# Editing a nanobody against a Tissierellia N-acetyltransferase

The target was an N-acetyltransferase from a Tissierellia bacterium.

Target sequence: MKIESGLDMFYIGETEEEPLAKVNYRIEYEKLYIDHVFVMPQLRGQGIAADLVEAVISYAKDKELQVVPICSYAKSYLNDRI

Starting nanobody, numbered sequentially along the chain: EVQLQASGGGLVQAGGSLRLSCAASGSIVEIEEVAWYRQSPGKERELVAKSTSGGIEYADSVKGRFTISNDAAKNTVDLQMNSLKPEDTAVYYCNAEVLLEDRWVPIGLDVWGQGTQVTVSS

The two are predicted to dock like this:
């Protein structure tokens, strides 16, 4: 599945208005906050949420931003990697 | 996985002292802020002490009796509690904002420890 870039998000789907999966972020000062991760129930269990968080991390690396996970999925994912 | 562990609790007579320790495990680049909270049965969790780059803050109820400090030899952040009162009876929790690095990306996490029970008898 192809991850697309939208306004303050990365998503999977035909449009950013009705995504099948997404990660919302916001940038304040020199930090990127991961606010919300959503995956349609029928798409869960395929690593899609992890792929979306990784896309945000890659974006944060390119912009030299610190990543701050806010939503529970992102917190757990990043803490488990260390 | 980053984890905090609070220890040092126990039973002590009023007027006594205890030293709590908060130890972090895992690959931590930096500890940016540390706080101690406590919770008594039937009450909301309250801030006891907080150490930031801007200074140290204490709850009014513990000023002059409790001291937060860094113990470099143990790699812990400690809470020295003197002149303990029955009102100090609670489960004490440590909390830290920590900085990690994952593939050269700095990651900021807000991490909580499991609590340690402090009981002060009359």
């Amino acid at each position: 599945m192809k991850i697309e870039s939208g306004l303050d998000m990365f998503y999977i789907g035909e449009t950013e208005e009705e995504p099948l999966a997404k990660v919302n972020y916001r940038i304040e000062y020199e930090k990127l906050y991961i606010d919300h991760v959503f995956v349609m129930p029928q798409l869960r269990g395929q690593g899609i949420a992890a792929d979306l968080v990784e896309a945000v991390i890659s974006y944060a690396k390119d912009k030299e931003l610190q990543v701050v996970p806010i939503c529970s999925y992102a917190k757990s994912y990043l803490n488990d990697r260390i | 996985e980053v984890q905090l562990q609070a220890s040092g609790g126990g039973l002590v007579q009023a007027g006594g002292s205890l030293r709590l320790s908060c130890a972090a495990s895992g690959s931590i680049v930096e500890i940016e802020e540390v706080a101690w909270y406590r919770q008594s049965p039937g009450k909301e969790r309250e801030l006891v002490a907080k150490s930031t780059s801007g200074g140290i803050e204490y709850a009014d109820s513990v000023k002059g009796r409790f001291t937060i400090s860094n113990d470099a030899a143990k790699n812990t952040v400690d809470l020295q509690m003197n002149s303990l009162k029955p009102e100090d009876t609670a489960v004490y929790y440590c909390n830290a904002e920590v900085l990690l690095e994952d593939r050269w990306v700095p990651i900021g996490l807000d991490v909580w420890g499991q609590g340690t029970q402090v009981t002060v008898s009359s």

All structures and outcomes here came from computer prediction, and none was measured.

## Mutant 1: I107W

The edit I107W, in the nanobody's CDR3 loop, ranked lower than the starting design, which served as the baseline. It replaced a branched aliphatic side chain with a much larger aromatic one. Neither version could be placed reliably on the target, so no contact accounted for the drop. I107 was kept.

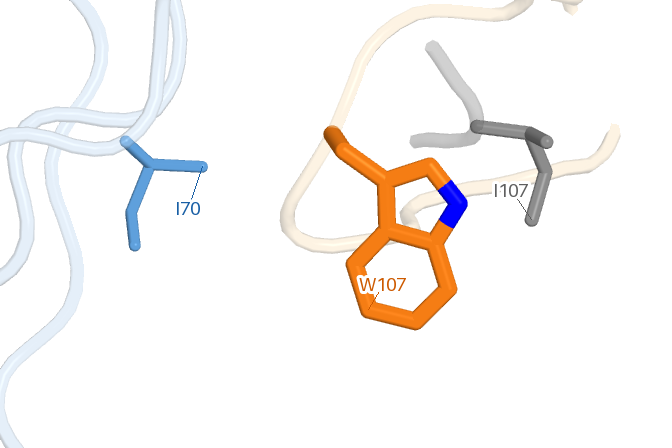
I107W near target I70, with the old binder overlaid on the new pose, the old side chain in gray, the new one in orange and the target residue in blue. In every panel, a dashed line is a polar contact in that particular model; the text counts only contacts that most of the models share.

## Mutant 2: L109V

Shortening the nanobody's L109 to valine, also in CDR3, was predicted to weaken binding. Valine preserved the hydrophobic character but had less reach. With the binding position uncertain before and after, the loss could not be traced to any target residue.

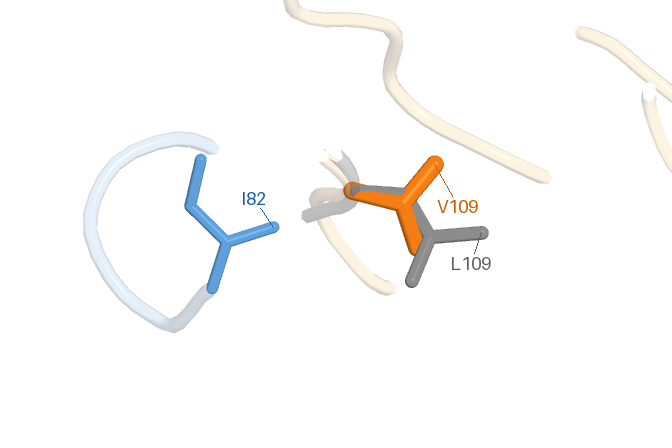
L109V beside target I82, with the old binder superimposed on the new pose.

## Mutant 3: I107P

With I107P, the nanobody ranked below the baseline. Proline restricts the backbone and removes its amide hydrogen, either of which can disturb a loop. The model found no dependable arrangement of the complex in which to check those possibilities.

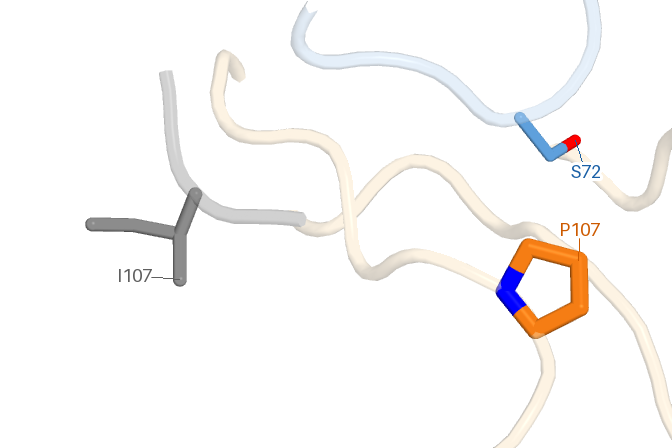
I107P near target S72, with the old binder fitted onto the new pose.

## Mutant 4: R103I

The CDR3 edit R103I lowered the ranking. It exchanged a long, positively charged side chain for a compact hydrophobic one. Docking remained uncertain, leaving it unclear whether charge or shape mattered, and the arginine stayed.

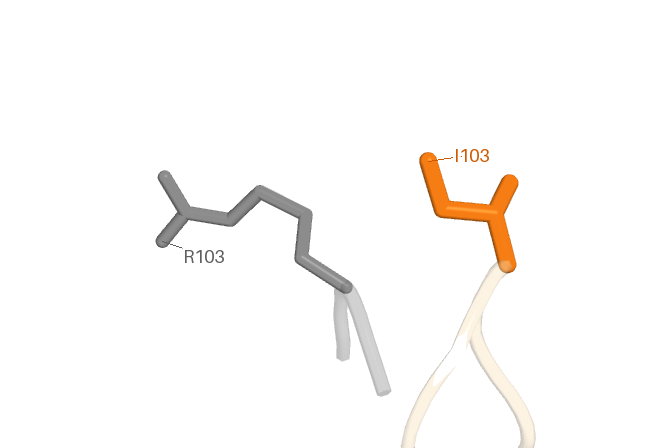
R103I, with the old binder overlaid on the new pose and no target residue near enough to draw.

## Mutant 5: G108P

Weaker binding was predicted for G108P. This put the most constrained amino acid in place of the most flexible one in CDR3. The loop may have needed glycine's freedom, but neither design yielded a trustworthy complex to support that idea.

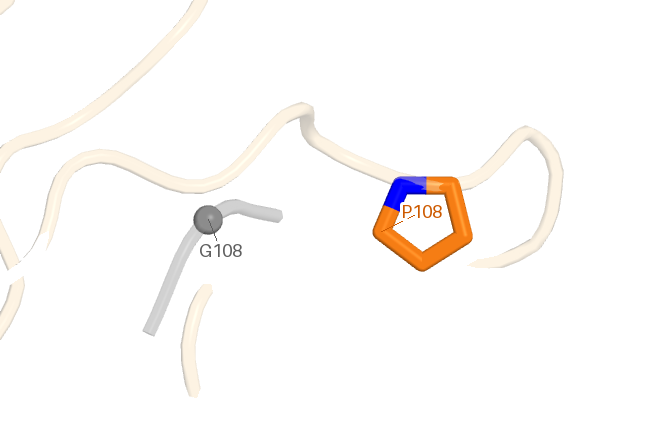
G108P after superposition of the old binder on the new pose, with no target residue in drawing range.

## Mutant 6: P106I

The P106I mutant ranked lower than the baseline. Here CDR3 lost a proline, which loosened its backbone and added a branched side chain. The nanobody still had no well-defined position on the target, so the cause was unresolved.

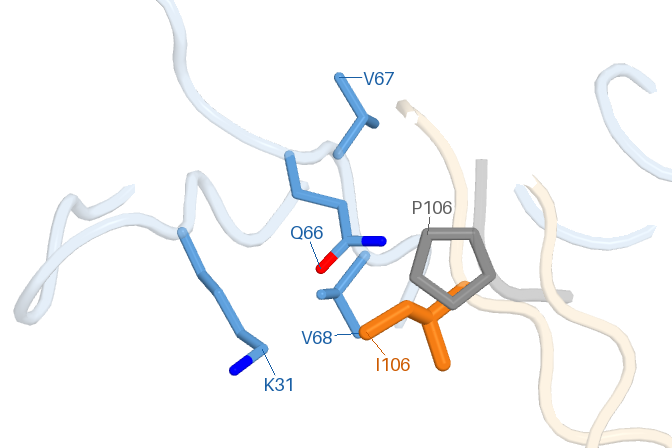
P106I with target K31, Q66, V67 and V68, the old binder being overlaid on the new pose.

## Mutant 7: L100D

Replacing the nanobody's L100 with aspartate was predicted to weaken binding. The edit put a negative charge at a hydrophobic CDR3 position. There were no reliable contacts to compare, and leucine was retained.

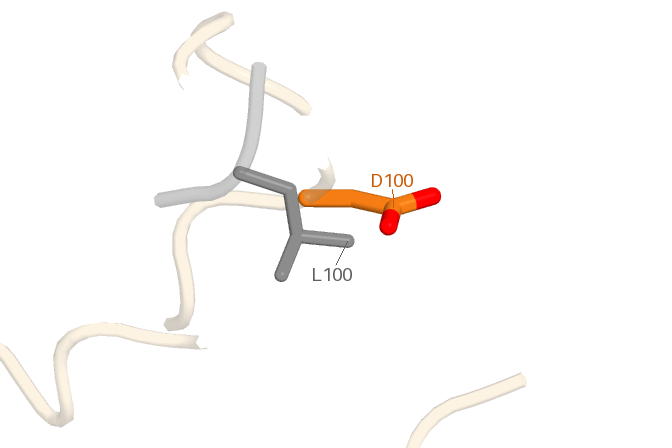
L100D, with the old binder fitted onto the new pose and no target residue close enough to show.

## Mutant 8: I107D

I107D also ranked below the baseline. A small acidic side chain thus joined tryptophan and proline in scoring behind isoleucine at this position. That suggested a preference for the original residue, although the complex was too uncertain to show why.

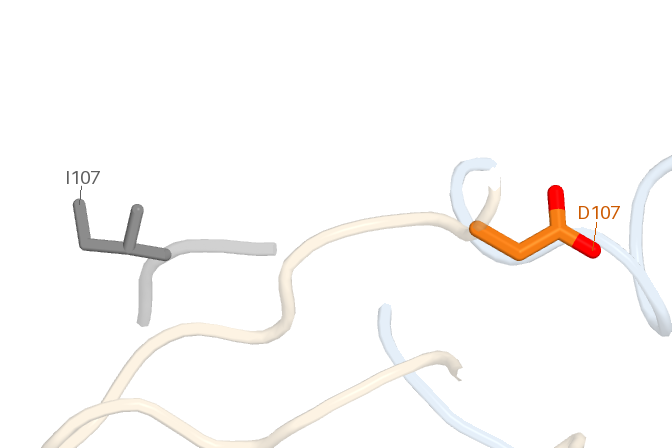
I107D with the old binder superimposed on the new pose, without any target residue near enough to include.

## Mutant 9: L109D

The ranking fell with L109D. Both valine and aspartate are shorter than leucine, so length may have mattered at this CDR3 position, but the model again offered no credible interface. The starting sequence remained the baseline.

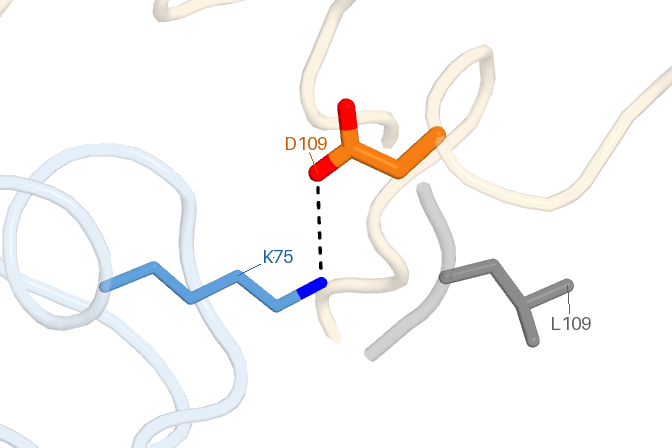
L109D near target K75, with the old binder overlaid on the new pose.

## Mutant 10: W104E

The CDR3 edit W104E was predicted to strengthen binding. With tryptophan, the nanobody had lacked a settled position on the target. With glutamate it had one, and E104 formed a salt bridge to K61 on a target helix.

A flexible acidic side chain is a natural partner for lysine, and this pairing probably helped to locate the loop. Removing the bulky indole ring may also have contributed. W104E was carried forward as the new baseline.

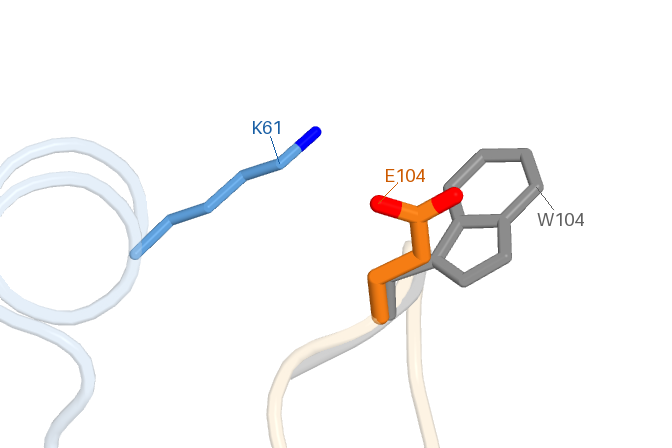
W104E and target K61.

## Mutant 11: I107F

On this baseline, I107F ranked far lower. The nanobody's I107 had rested against target V67, L78 and I82, a hydrophobic patch formed where a strand, a helix and the chain's end came together. With phenylalanine, the model could no longer place the nanobody with confidence.

Because both residues are hydrophobic, shape was the likelier problem. A flat, rigid ring may not have fitted where a compact branched side chain did. Isoleucine stayed.

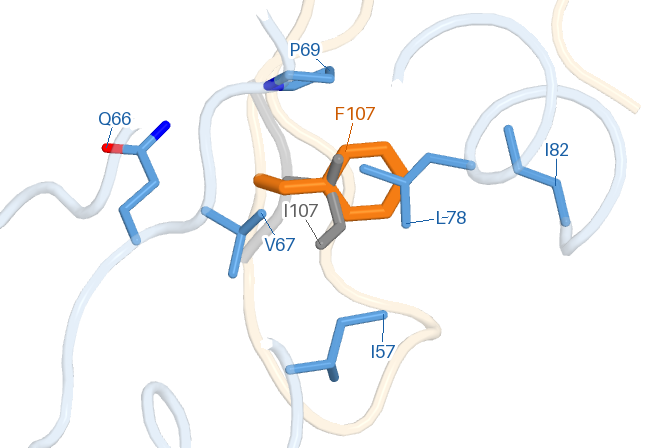
I107F among target I57, Q66, V67, P69, L78 and I82.

## Mutant 12: D102F

Stronger binding was predicted for D102F in CDR3. The aspartate had formed a salt bridge with target R81 and touched I82. Phenylalanine gave up the bridge but lay against target E54, I57, L78, R81 and I82. Its ring could cover both hydrophobic residues and the nonpolar stems of charged ones, which apparently outweighed the lost ion pair.

Nearby contacts shifted too. The nanobody's R103 came against target E54 and no longer sat close to the similarly charged R81. Its E104 added close contact with target K61, and its I107 reached target P69. D102F joined W104E in the baseline.

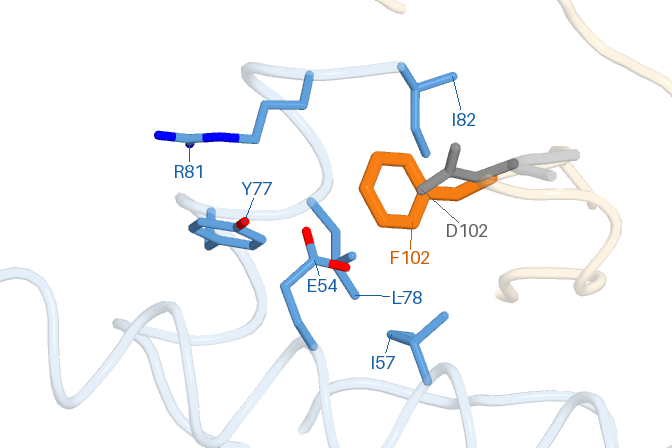
D102F surrounded by target E54, I57, Y77, L78, R81 and I82.

## Mutant 13: F102T

F102T sent the ranking far below the baseline. Of the target residues that phenylalanine had touched, threonine kept only I82, losing E54, I57, L78 and R81. The nanobody's I107 also lost its contact with target P69.

Threonine offered neither the broad surface of phenylalanine nor the charge with which aspartate had engaged R81. The result supported the inference that this site favored a large nonpolar side chain, and F102 was kept.

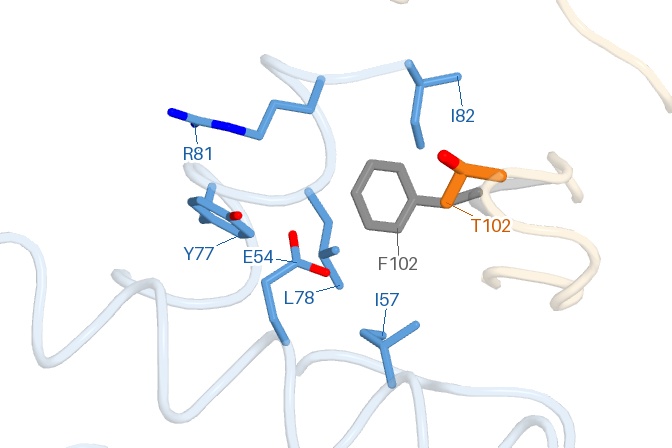
F102T with target E54, I57, Y77, L78, R81 and I82.

## Mutant 14: L100A

Trimming the nanobody's L100 to alanine was predicted to strengthen binding greatly. Both side chains touched target I82, so the direct contact did little to explain the gain. Elsewhere, the nanobody's framework residue E1 came against target N79, while its F102 lost contact with I82.

One reading was that leucine had crowded the end of the target chain, and that a methyl group let the nanobody settle more comfortably while keeping a nonpolar contact. L100A entered the baseline alongside D102F and W104E.

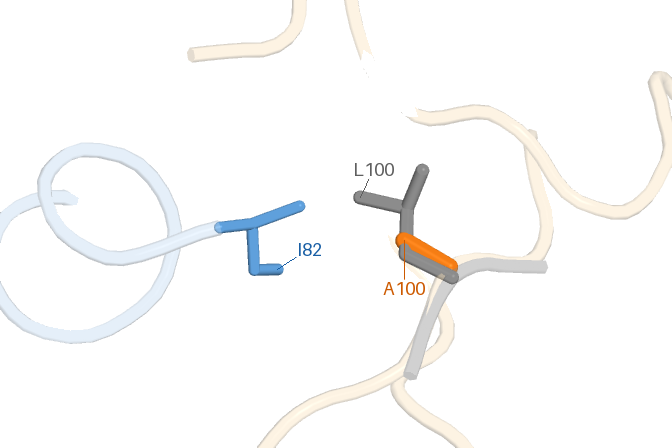
L100A next to target I82.

## Mutant 15: I107M

The I107M mutant ranked much lower than the baseline. Isoleucine had contacted target V67, P69, L78 and I82. Methionine kept V67, L78 and I82 but exchanged P69 for I57. The changes spread along the nanobody: E1 lost target N79, L99 lost target Q66, and F102 lost target E54 while regaining I82.

The longer, unbranched side chain may have shifted the whole loop. Together with the other edits at this position, it suggested that the patch favored isoleucine's particular shape and that hydrophobicity alone was insufficient. The edit was dropped.

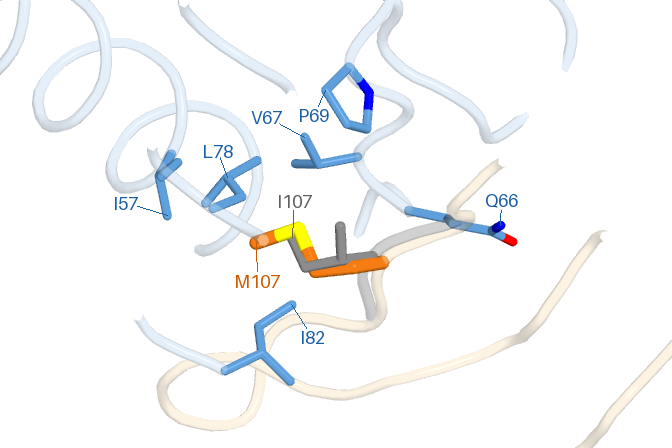
I107M among target I57, Q66, V67, P69, L78 and I82.

## Mutant 16: V29I

V29I, in the nanobody's CDR1, left the ranking essentially unchanged. Neither valine nor isoleucine made a persistent contact with the target, so the added carbon had no evident partner. The baseline kept V29.

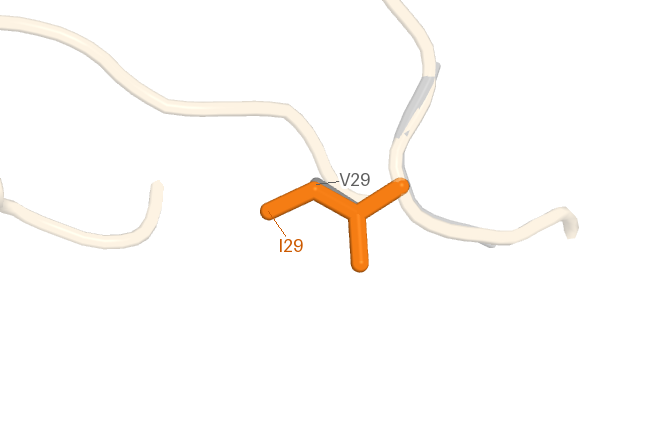
V29I, with no target residue close enough to draw.

## Mutant 17: A100V

Enlarging the nanobody's A100 to valine was predicted to weaken binding. Valine touched target I82 just as alanine had, and the nanobody's F102 regained its own contact with I82. The added contact therefore brought no net benefit.

Alanine had now ranked above both leucine and valine. This was consistent with limited room beside I82, although the contacts did not establish crowding as the cause. A100 was retained.

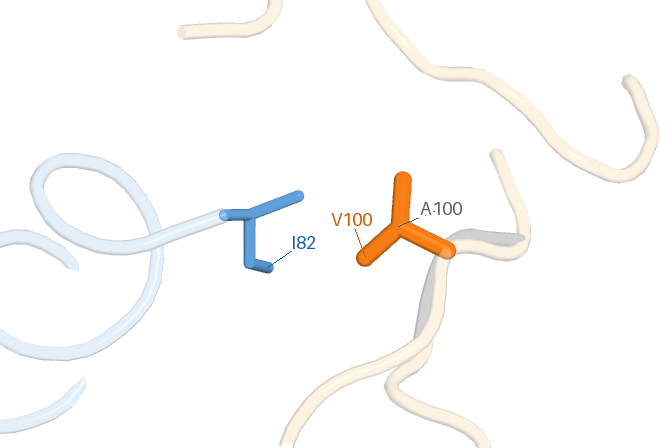
A100V next to target I82.

## The resulting design

The best design was mutant 14, which combined L100A, D102F and W104E. It ranked far higher than the starting nanobody, and its interface was predicted with confidence.

Final sequence: EVQLQASGGGLVQAGGSLRLSCAASGSIVEIEEVAWYRQSPGKERELVAKSTSGGIEYADSVKGRFTISNDAAKNTVDLQMNSLKPEDTAVYYCNAEVLAEFREVPIGLDVWGQGTQVTVSS

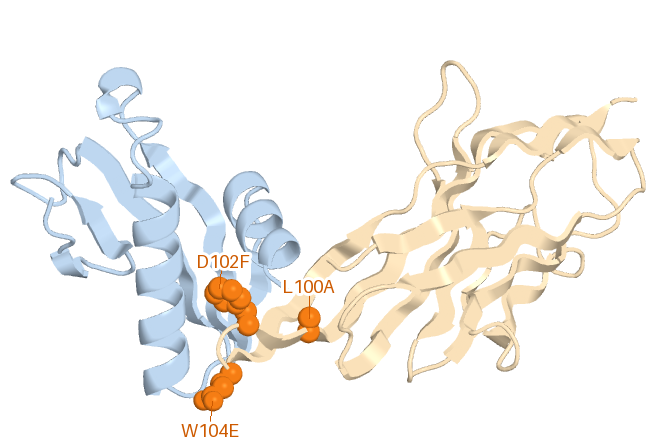
The whole final complex, with the target in pale blue, the nanobody in pale orange and the side chains that differ from the start as orange spheres.

## What the predictions favored against this target

The predictions favored an interface carried mainly by CDR3, with a hydrophobic center. At nanobody position 107, the preferred residue was isoleucine, seated against target V67, P69, L78 and I82. Position 102 did best with a broad nonpolar side chain, phenylalanine, spanning target E54, I57, L78 and R81. Position 100 did best with a very small one, alanine, beside target I82. The nanobody's V105 extended the packing to target I57, K61 and V67, while its L109 met target P69 and N79 and its L99 met target Q66.

Complementary charges flanked this center. Glutamate at nanobody position 104 paired with target K61, and arginine at 103 paired with target E54. The nanobody's P106 and G108 formed backbone-to-backbone hydrogen bonds with V67 on the target strand. Outside CDR3, its V2 made a backbone hydrogen bond to target N79. Its E1 also touched N79, but lay near the like charge of target D80, a possible drawback that was not tested.

The clearest things to avoid were phenylalanine or methionine at 107, a small polar residue at 102, and bulkier aliphatic residues at 100. The predictions also favored glutamate over tryptophan at 104, and keeping R103, P106, G108 and L109, though the latter positions were edited only while the complex was still uncertain. Overall, they favored matching the size and shape of each side chain to its site, with opposite charges paired at the edge.